User: The target is a DhaL domain-containing protein: MDASMTERSPFKELDGNDLKRIFGAGTVWLERNAPFINSLNVFPVPDGDTGTNMLLTMQTAMRQANANHSPNAGEISAAISHGALLGARGNSGVILSQILRGMARGMDKREKIDATLFAEAGQARKN

The starting minibinder is: MSEEYKNLIKKELEEIISKADAEDKEIARIIIKIFLEGIKEVMGDSEESYQISIAWMKQIIFGFLEEKKEEEEKQ

Here is the predicted structure of the unmutated complex.
């Protein structure tokens, strides 16, 4: 049971610092693309601020995450989620915060995650 | 990244998005792009990062759909 590490985790393990890098890079992408996203016809009302609202939501999330110096993936995901909730702007920001809350509940204080474990944990936290 | 690889990623992610209400699909696509760009920056542009992205997005979007369904049932 040990000739190859068969923990069903063929992917790189990620800690809280990795989460900061992932969401930080995603926020940079969002900043660069917010004008394009604002131009999309997003149901129910295309009011021209979807990208801006999601960016502001993510910027607040990242401020909370960066203020938390723990390497613990669960703690950083909770900080991201809390910041997104505090900073949620518009319908798109609220939806983003709900998704990040589900993610944080799935990680629940875990020191490190892999992508498979992260995805399964998010699903398991429906309540 | 090659055009074929990009199309494969898009096809897999559109299948995941197909579970969302029409009103949420574009927002879900944007959220998926945020995660994809972040994962690519941290882990590189590789088949491994593609597989991680698919696994993450399937479960994140599924979790979102379950939470939204619970809210509708409460109202």
């Amino acid at each position: 049971m040990d000739a190859s590490m068969t923990e069903r985790s063929p992917f790189k393990e990620l800690d809280g610092n990795d989460l900061k890098r992932i969401f930080g890079a995603g926020t940079v992408w969002l900043e660069r693309n917010a004008p394009f996203i604002n131009s999309l016809n997003v149901f129910p009302v295309p009011d021209g601020d979807t990208g801006t609202n999601m960016l502001l939501t993510m910027q607040t999330a990242m401020r909370q995450a960066n203020a938390n110096h723990s390497p613990n993936a669960g703690e950083i995901s909770a900080a991201i989620s809390h910041g997104a909730l505090l900073g949620a702007r518009g319908n798109s920001g609220v939806i983003l915060s709900q998704i990040l809350r589900g993610m944080a509940r799935g990680m629940d204080k875990r020191e490190k995650i892999d992508a498979t474990l992260f995805a399964e944990a998010g699903q398991a936290r429906k309540n | 990244m090659s055009e074929e690889y990009k199309n494969l990623i898009k096809k897999e992610l559109e299948e995941i998005i197909s579970k969302a209400d029409a009103e949420d699909k574009e927002i879900a696509r944007i959220i998926i792009k945020i995660f994809l760009e972040g994962i690519k920056e941290v882990m590189g542009d590789s088949e491994e990062s593609y597989q991680i992205s698919i696994a993450w997005m399937k479960q994140i979007i599924f979790g979102f759909l379950e939470e939204k369904k619970e809210e509708e049932e409460k109202q």

Where do they meet?

Expert: Binder helices 2 and 3 lie across a mostly helical site. Helix 2 covers target I22, F23, W29, M54 and I95, while helix 3 reaches target L14, I99, R101, R105 and F118. Each effect reflects how a prediction rates the interface, so structures and outcomes are computed, not measured. Every mutant is made from, and compared with, the best design so far, called the parent.

User: Binder E41 rests on target A25, and I60 on target I99 and F118. Would E41->L with I60->M make the binder better?

Expert: Probably not; it looks worse. The mutant has no reliable placement on the target, so contacts cannot show which change is responsible.

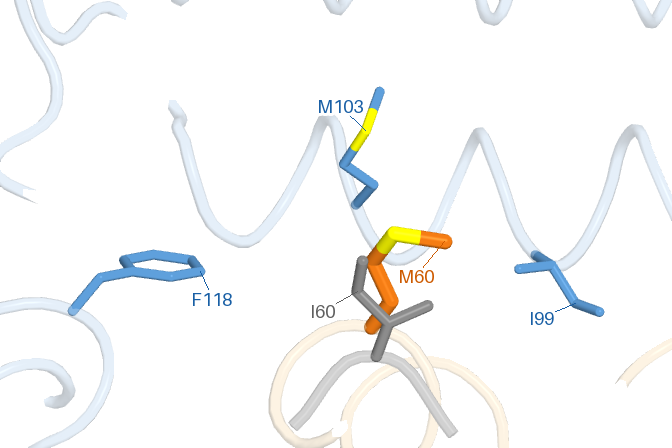
I60->M near target I99, M103 and F118, with the old side chain gray, the new one orange and target residues blue. The close-ups each come from a single predicted structure, whose polar contacts are dashed; the description keeps to bonds found in a majority of the models.

User: Binder I30 lies against target I37 and M54. What would you expect from I30->K?

Expert: Expect weaker binding, likely. No convincing bound structure emerges, plausibly because lysine brings a charge into a hydrophobic contact.

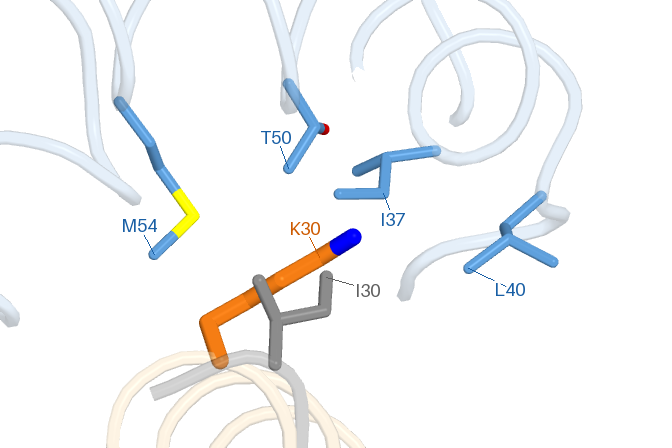
I30->K laid onto the parent's pose, near target I37, L40, T50 and M54.

User: Binder I27 touches target V42, S92 and I95, beside the patch under I30. Is I27->M with I30->A a downgrade?

Expert: Yes, a predicted downgrade, with the binder's position uncertain. Alanine may leave a gap and flexible methionine may fit less snugly, but their effects cannot be separated.

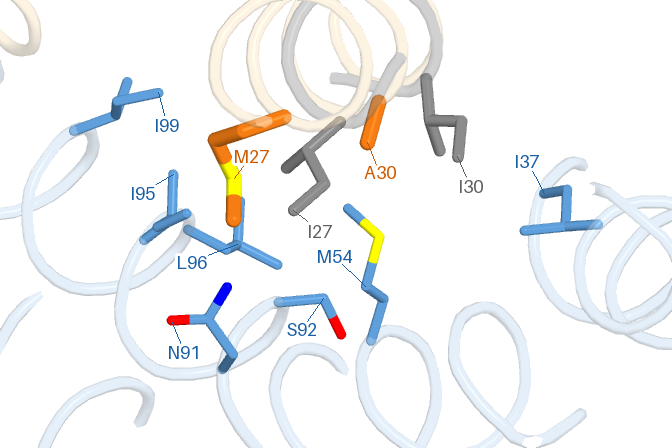
I27->M and I30->A laid onto the parent's pose, near target I37, M54, S92 and I95.

User: Binder G38 grazes target I22, A25 and G26, E70 has no steady partner, and E71 hydrogen-bonds to target Q98. Should G38->A, E70->K and E71->L go into affinity maturation?

Expert: No; together they are predicted to undermine binding, and the complex is poorly defined. Alanine could crowd the target helix, and leucine cannot keep the hydrogen bond.

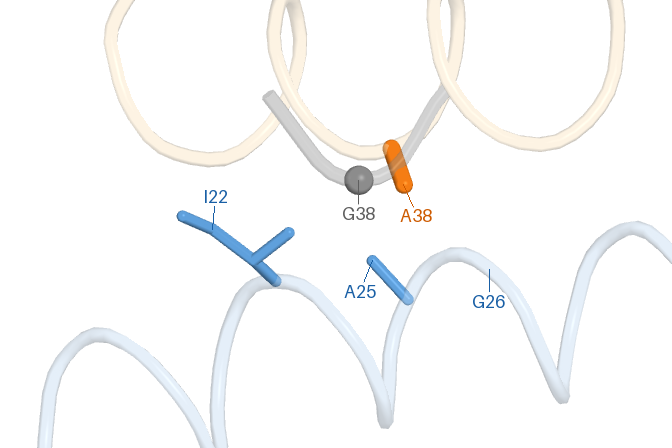
G38->A facing target I22, A25 and G26.

User: Assess whether I27->Y, K33->F and F62->S gain or lose affinity. Binder I27 meets target V42, S92 and I95, K33 lies on target W29, and F62 has no lasting contact.

Expert: Likely neither; predicted affinity holds, and the parent stays. Y27 keeps those partners, adds target T50 and M54, and hydrogen-bonds to target N91 and the F43 backbone. F33 stays on target W29, and S62 is free. The extra contacts bring no evident net gain.

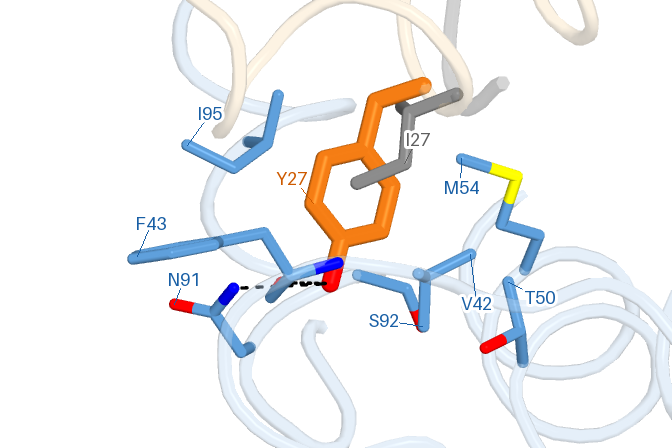
I27->Y among target V42, F43, T50, M54, N91, S92 and I95.

User: Binder I34 nestles against target G26, W29 and L30. With I34->S, does the binder hold on any differently?

Expert: Yes, it is predicted to lose hold, and it finds no dependable position. Small, polar serine probably cannot fill this hydrophobic hollow.

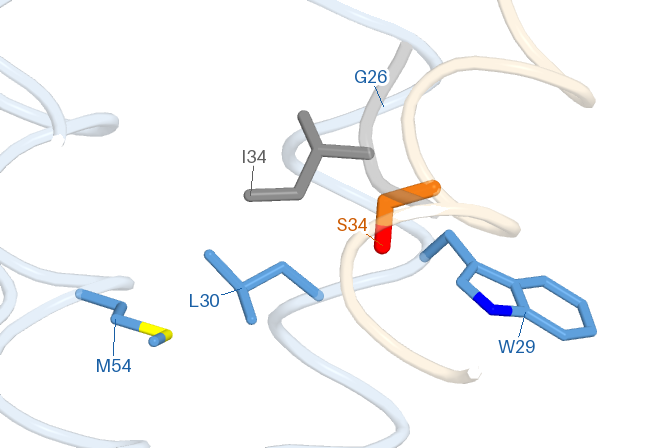
I34->S beside target G26, W29, L30 and M54.

User: Binder F62 makes no consistent contact. Would F62->E alone improve the binder?

Expert: Probably not; it looks unchanged, so the parent remains. E62 also lacks a partner, though binder E23 now touches target P44. Position 62 presumably faces solvent, where a charge costs little.

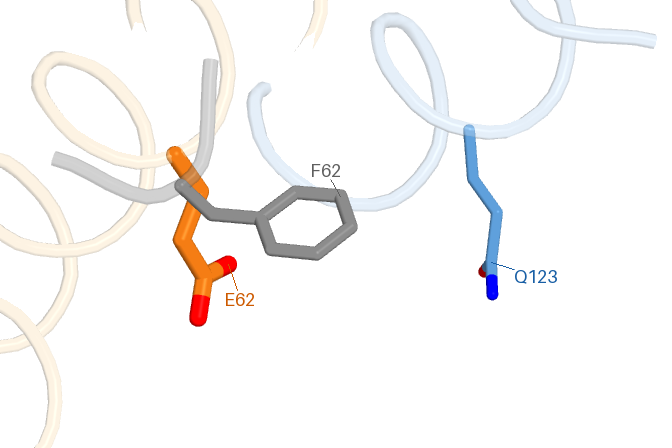
F62->E near target Q123.

User: Binder I30 covers target I37 and M54, and E41 touches target A25. What would you expect from I30->L with E41->K?

Expert: Expect weaker binding, likely. The modelled arrangement is unreliable, and either leucine's different branching or the charge reversal could be the cause.

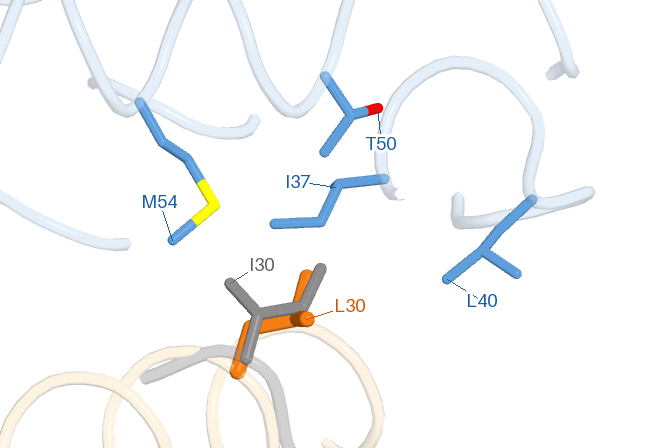
I30->L near target I37, L40, T50 and M54.

User: Binder E48 touches target F11 and hydrogen-bonds to the target K12 backbone, while I27 sits on target V42, S92 and I95. Is I27->M with E48->R a step down?

Expert: Yes, a computed downgrade, without a trustworthy bound structure. Arginine may be repelled near target K12, although I27->M also appears in an earlier losing mutant.

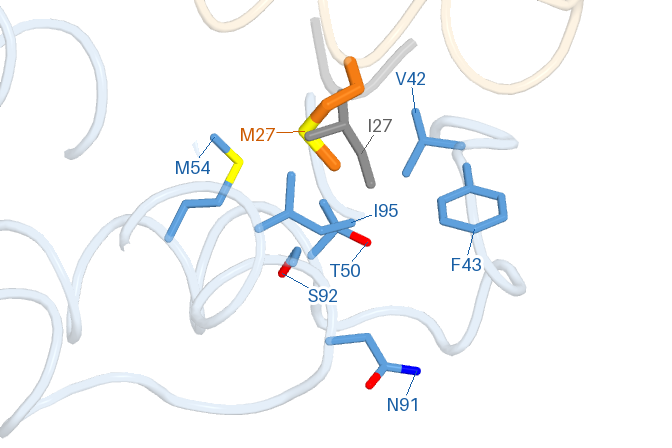
I27->M among target V42, M54, S92 and I95.

User: Should I27->F, E41->K and E48->Y advance together? The old residues touch the target's I95 patch, A25, and F11 and K12, respectively.

Expert: No; they seem to weaken predicted binding. The binder's placement is doubtful, leaving no contacts to explain the loss or single out a change.

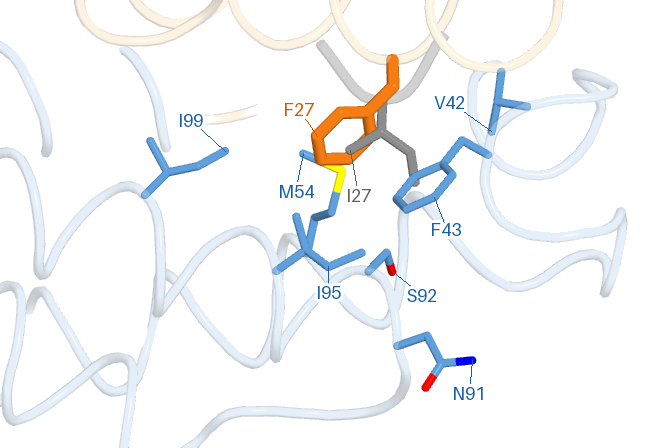
I27->F among target V42, F43, S92 and I95.

User: Binder Q59 touches target A119, and G63 has no regular partner. Is Q59->N with G63->N likely to gain or lose affinity?

Expert: Likely to gain, by a large predicted margin, and this mutant becomes the parent. N59 lies against target F118 and hydrogen-bonds to the target G122 backbone, while N63 just brushes target G102. Target I22 trades its contact with binder W56 for one with F35. The shorter amide at 59 may be better placed for hydrogen bonding, but neither change is tested alone.

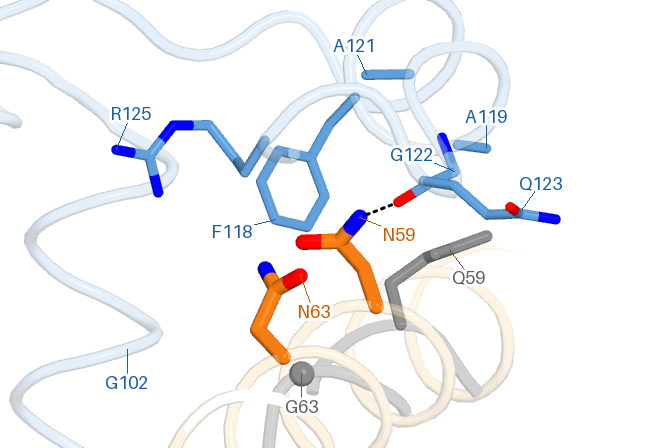
Q59->N and G63->N near target G102, F118, A119 and G122.

User: Binder K33 lies on target W29, M43 touches target F11 and L14, and E67 forms salt bridges with target R101 and R105. Do K33->D, M43->L and E67->I alter its hold?

Expert: Yes, it is predicted to hold on far better, and all three are carried forward. D33 stays on target W29, L43 meets target K12, and I67 rests against both arginines. Target R105 also gains a contact with binder N63 and a salt bridge with binder E70. Isoleucine may suit the arginines' nonpolar stems while E70 takes over charge pairing, though the credit belongs to the set.

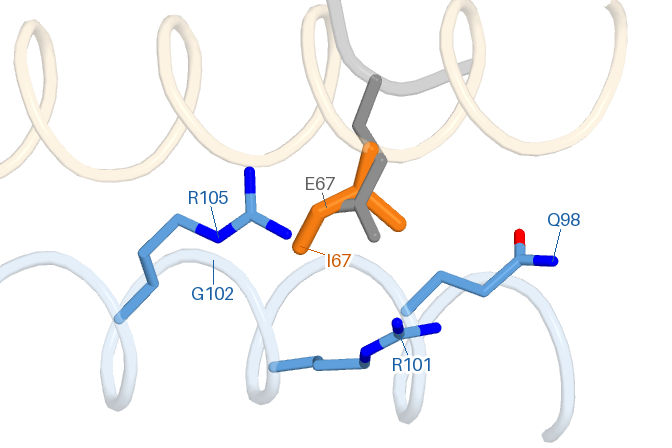
E67->I beside target Q98, R101, G102 and R105.

User: Binder F35 presses on target F23. Would F35->M make the binder better?

Expert: Probably, yes; the prediction improves, making this the parent. M35 keeps the contact, binder W56 now reaches target F23 too, and binder E48 and I52 touch target K12. A slimmer, flexible side chain may let its neighbors settle closer.

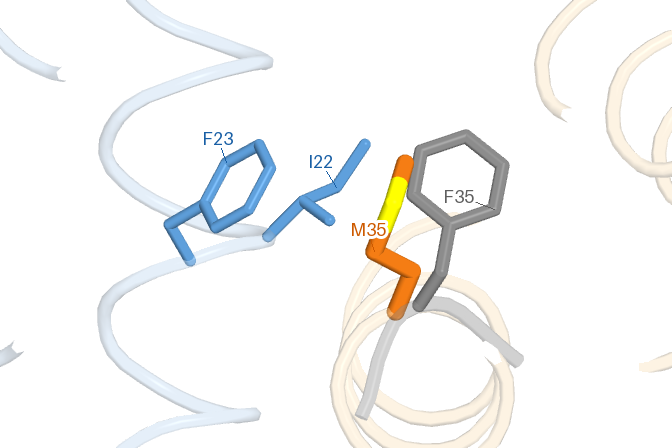
F35->M beside target I22 and F23.

User: Binder I34 sits against target G26, W29 and L30, G38 skims the same helix, and F62 now touches target R125. What would you expect from I34->E, G38->A and F62->H?

Expert: Expect much weaker binding, with no clear docking position. Burying a charge at 34 is a plausible cause, consistent with the serine result, but the other changes may contribute.

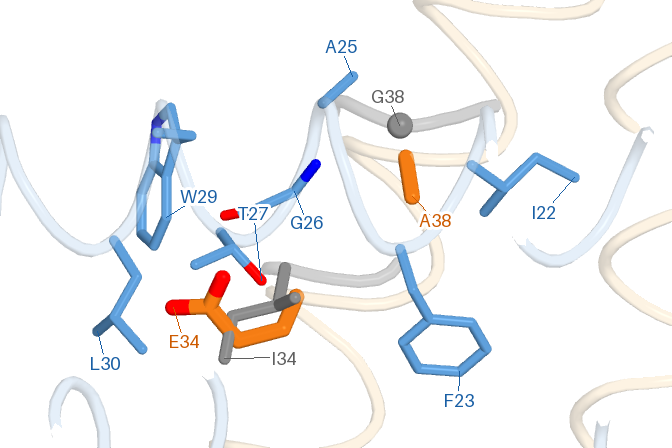
I34->E and G38->A laid onto the parent's pose, near target I22, A25, G26, W29 and L30.

User: Binder I31 contacts target L96 and I99, I60 target I99 and M103, and N63 target G102 and R105. Is the mutant with I31->N, I60->V and N63->F a downgrade?

Expert: Yes, a large predicted downgrade. The binder shifts: N31 and V60 keep only target I99, and F63 only target G102. Binder F64 gains target I95, but binder I27, I52 and W56 each lose a partner. A polar group at 31 and a smaller one at 60 may loosen the hydrophobic center, while F63 may crowd it.

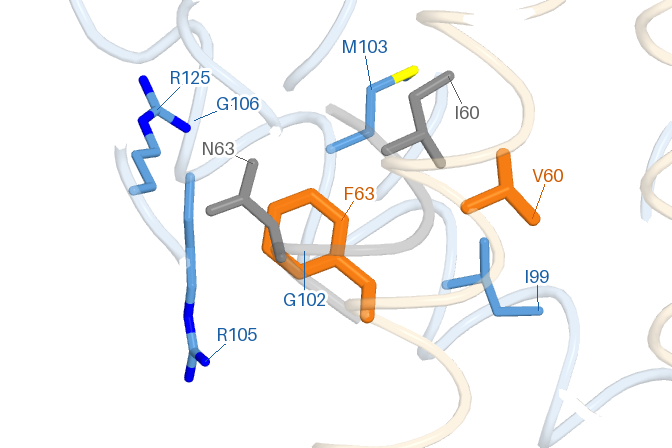
N63->F and I60->V near target I99, G102, M103 and R105.

User: Binder D24 only grazes target I95 and I99, and M35 touches target F23. Should D24->Y with M35->L go into affinity maturation?

Expert: Optional; predicted binding seems unaffected, and the parent is kept. Y24 rests on target I95 and L35 on target F23. Binder E23 loses its hydrogen bond to target N91, and I60 its contact with target I99, so gains and losses may cancel.

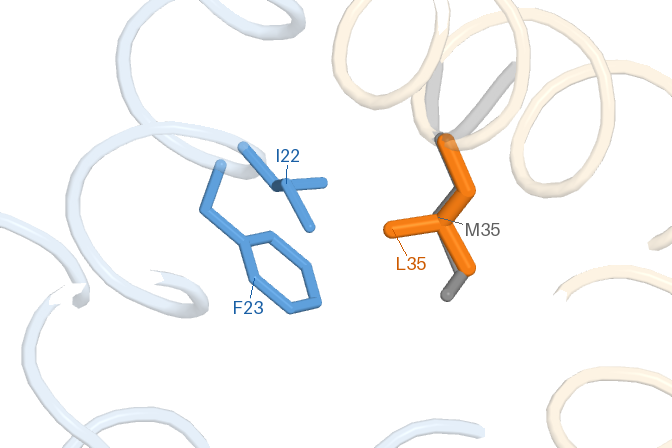
M35->L beside target I22 and F23.

User: Besides that hydrogen bond, binder E23 touches target F43 and I95. A55 meets target A115, and F62 target R125. Assess E23->K, A55->S and F62->E for a gain or loss of affinity.

Expert: Likely neither; computed affinity holds, and the parent stays. K23 keeps only target I95, S55 brushes target A115 and F118, and E62 skims target G122. Binder I52 and W56 each lose a contact, but binder E48 and N63 hydrogen-bond to the backbones of target K12 and G102, respectively, perhaps compensating.

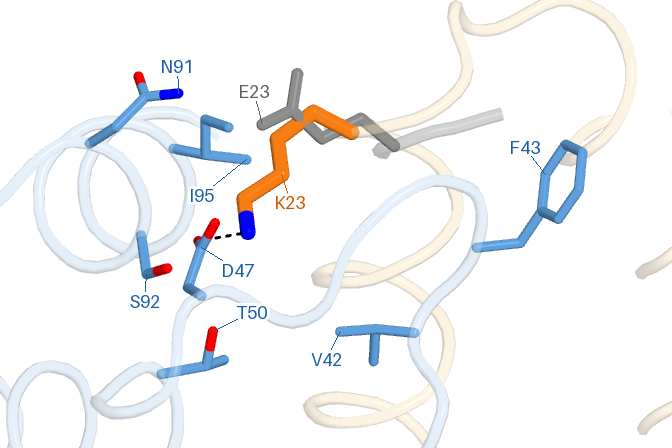
E23->K near target F43, D47, N91 and I95.

User: Binder I27 now contacts target M54, S92, I95 and L96, I60 target I99 and M103, and F62 target R125. With I27->Y, I60->Y and F62->Y, does it hold on differently?

Expert: Yes, its modelled hold is far weaker. Y27 again hydrogen-bonds to target N91 and the F43 backbone, Y62 stays on target R125, and Y60 touches target M103 and M107 but leaves I99. Binder I30 and A55 gain contacts, while binder E23, E48 and W56 lose their links to target N91, K12 and F23, respectively. Since Y27 is tolerated in an earlier mutant, crowding by Y60 is a reasonable, unproven suspect.

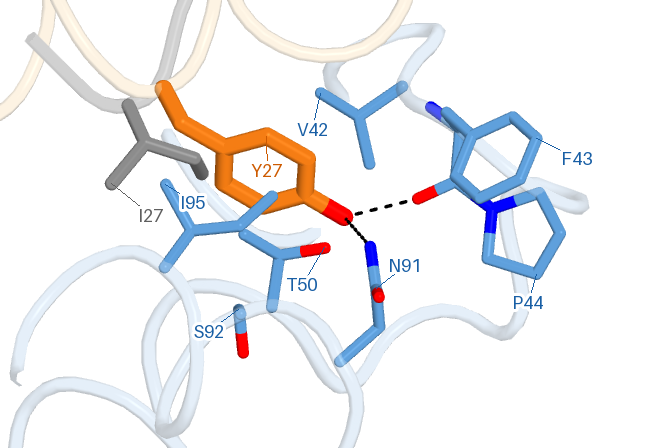
I27->Y among target V42, F43, T50, N91, S92 and I95.

User: Which design is best overall?

Expert: The one carrying K33->D, F35->M, M43->L, Q59->N, G63->N and E67->I, which has a confidently predicted interface and ranks far above the start: MSEEYKNLIKKELEEIISKADAEDKEIARIIIDIMLEGIKEVLGDSEESYQISIAWMKNIIFNFLEIKKEEEEKQ

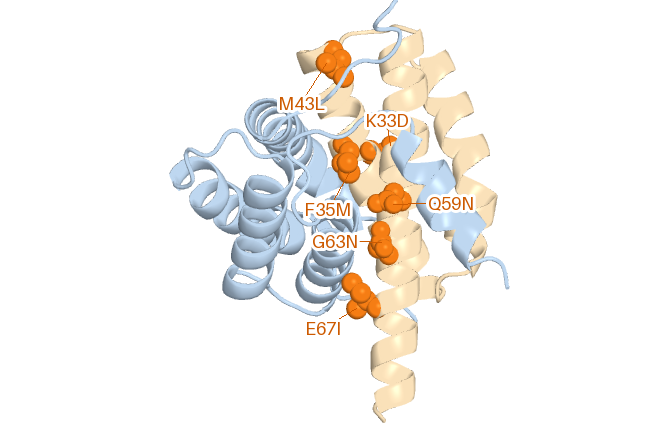
The final complex, with the target pale blue, the binder pale orange and side chains that differ from the start as orange spheres.

User: What does this target want from a binder?

Expert: The predictions favor a closely fitted hydrophobic face. On helix 2, binder I27, I30, I31 and I34 cover the target surface spanning W29, M54, I95 and I99, with single changes supporting isoleucine at 30 and 34. At binder 35, methionine is favored over phenylalanine against target F23.

On helix 3, binder W56 sits among target L14, F23, M103 and M107, though it is never varied, and I60 covers target I99 and M103. Asparagines at binder 59 and 63 are favored as a pair. So is the set of D33, L43 and I67, with I67 against target R101 and R105 while binder E70 and E71 pair with their charges.

Binder position 62 appears tolerant, accepting serine or glutamate. The predictions argue against lysine at 30 and polar residues at 34. More tentatively, because these come only with other changes, they disfavor a polar residue at 31, enlarging G38, and replacing E41 or I60.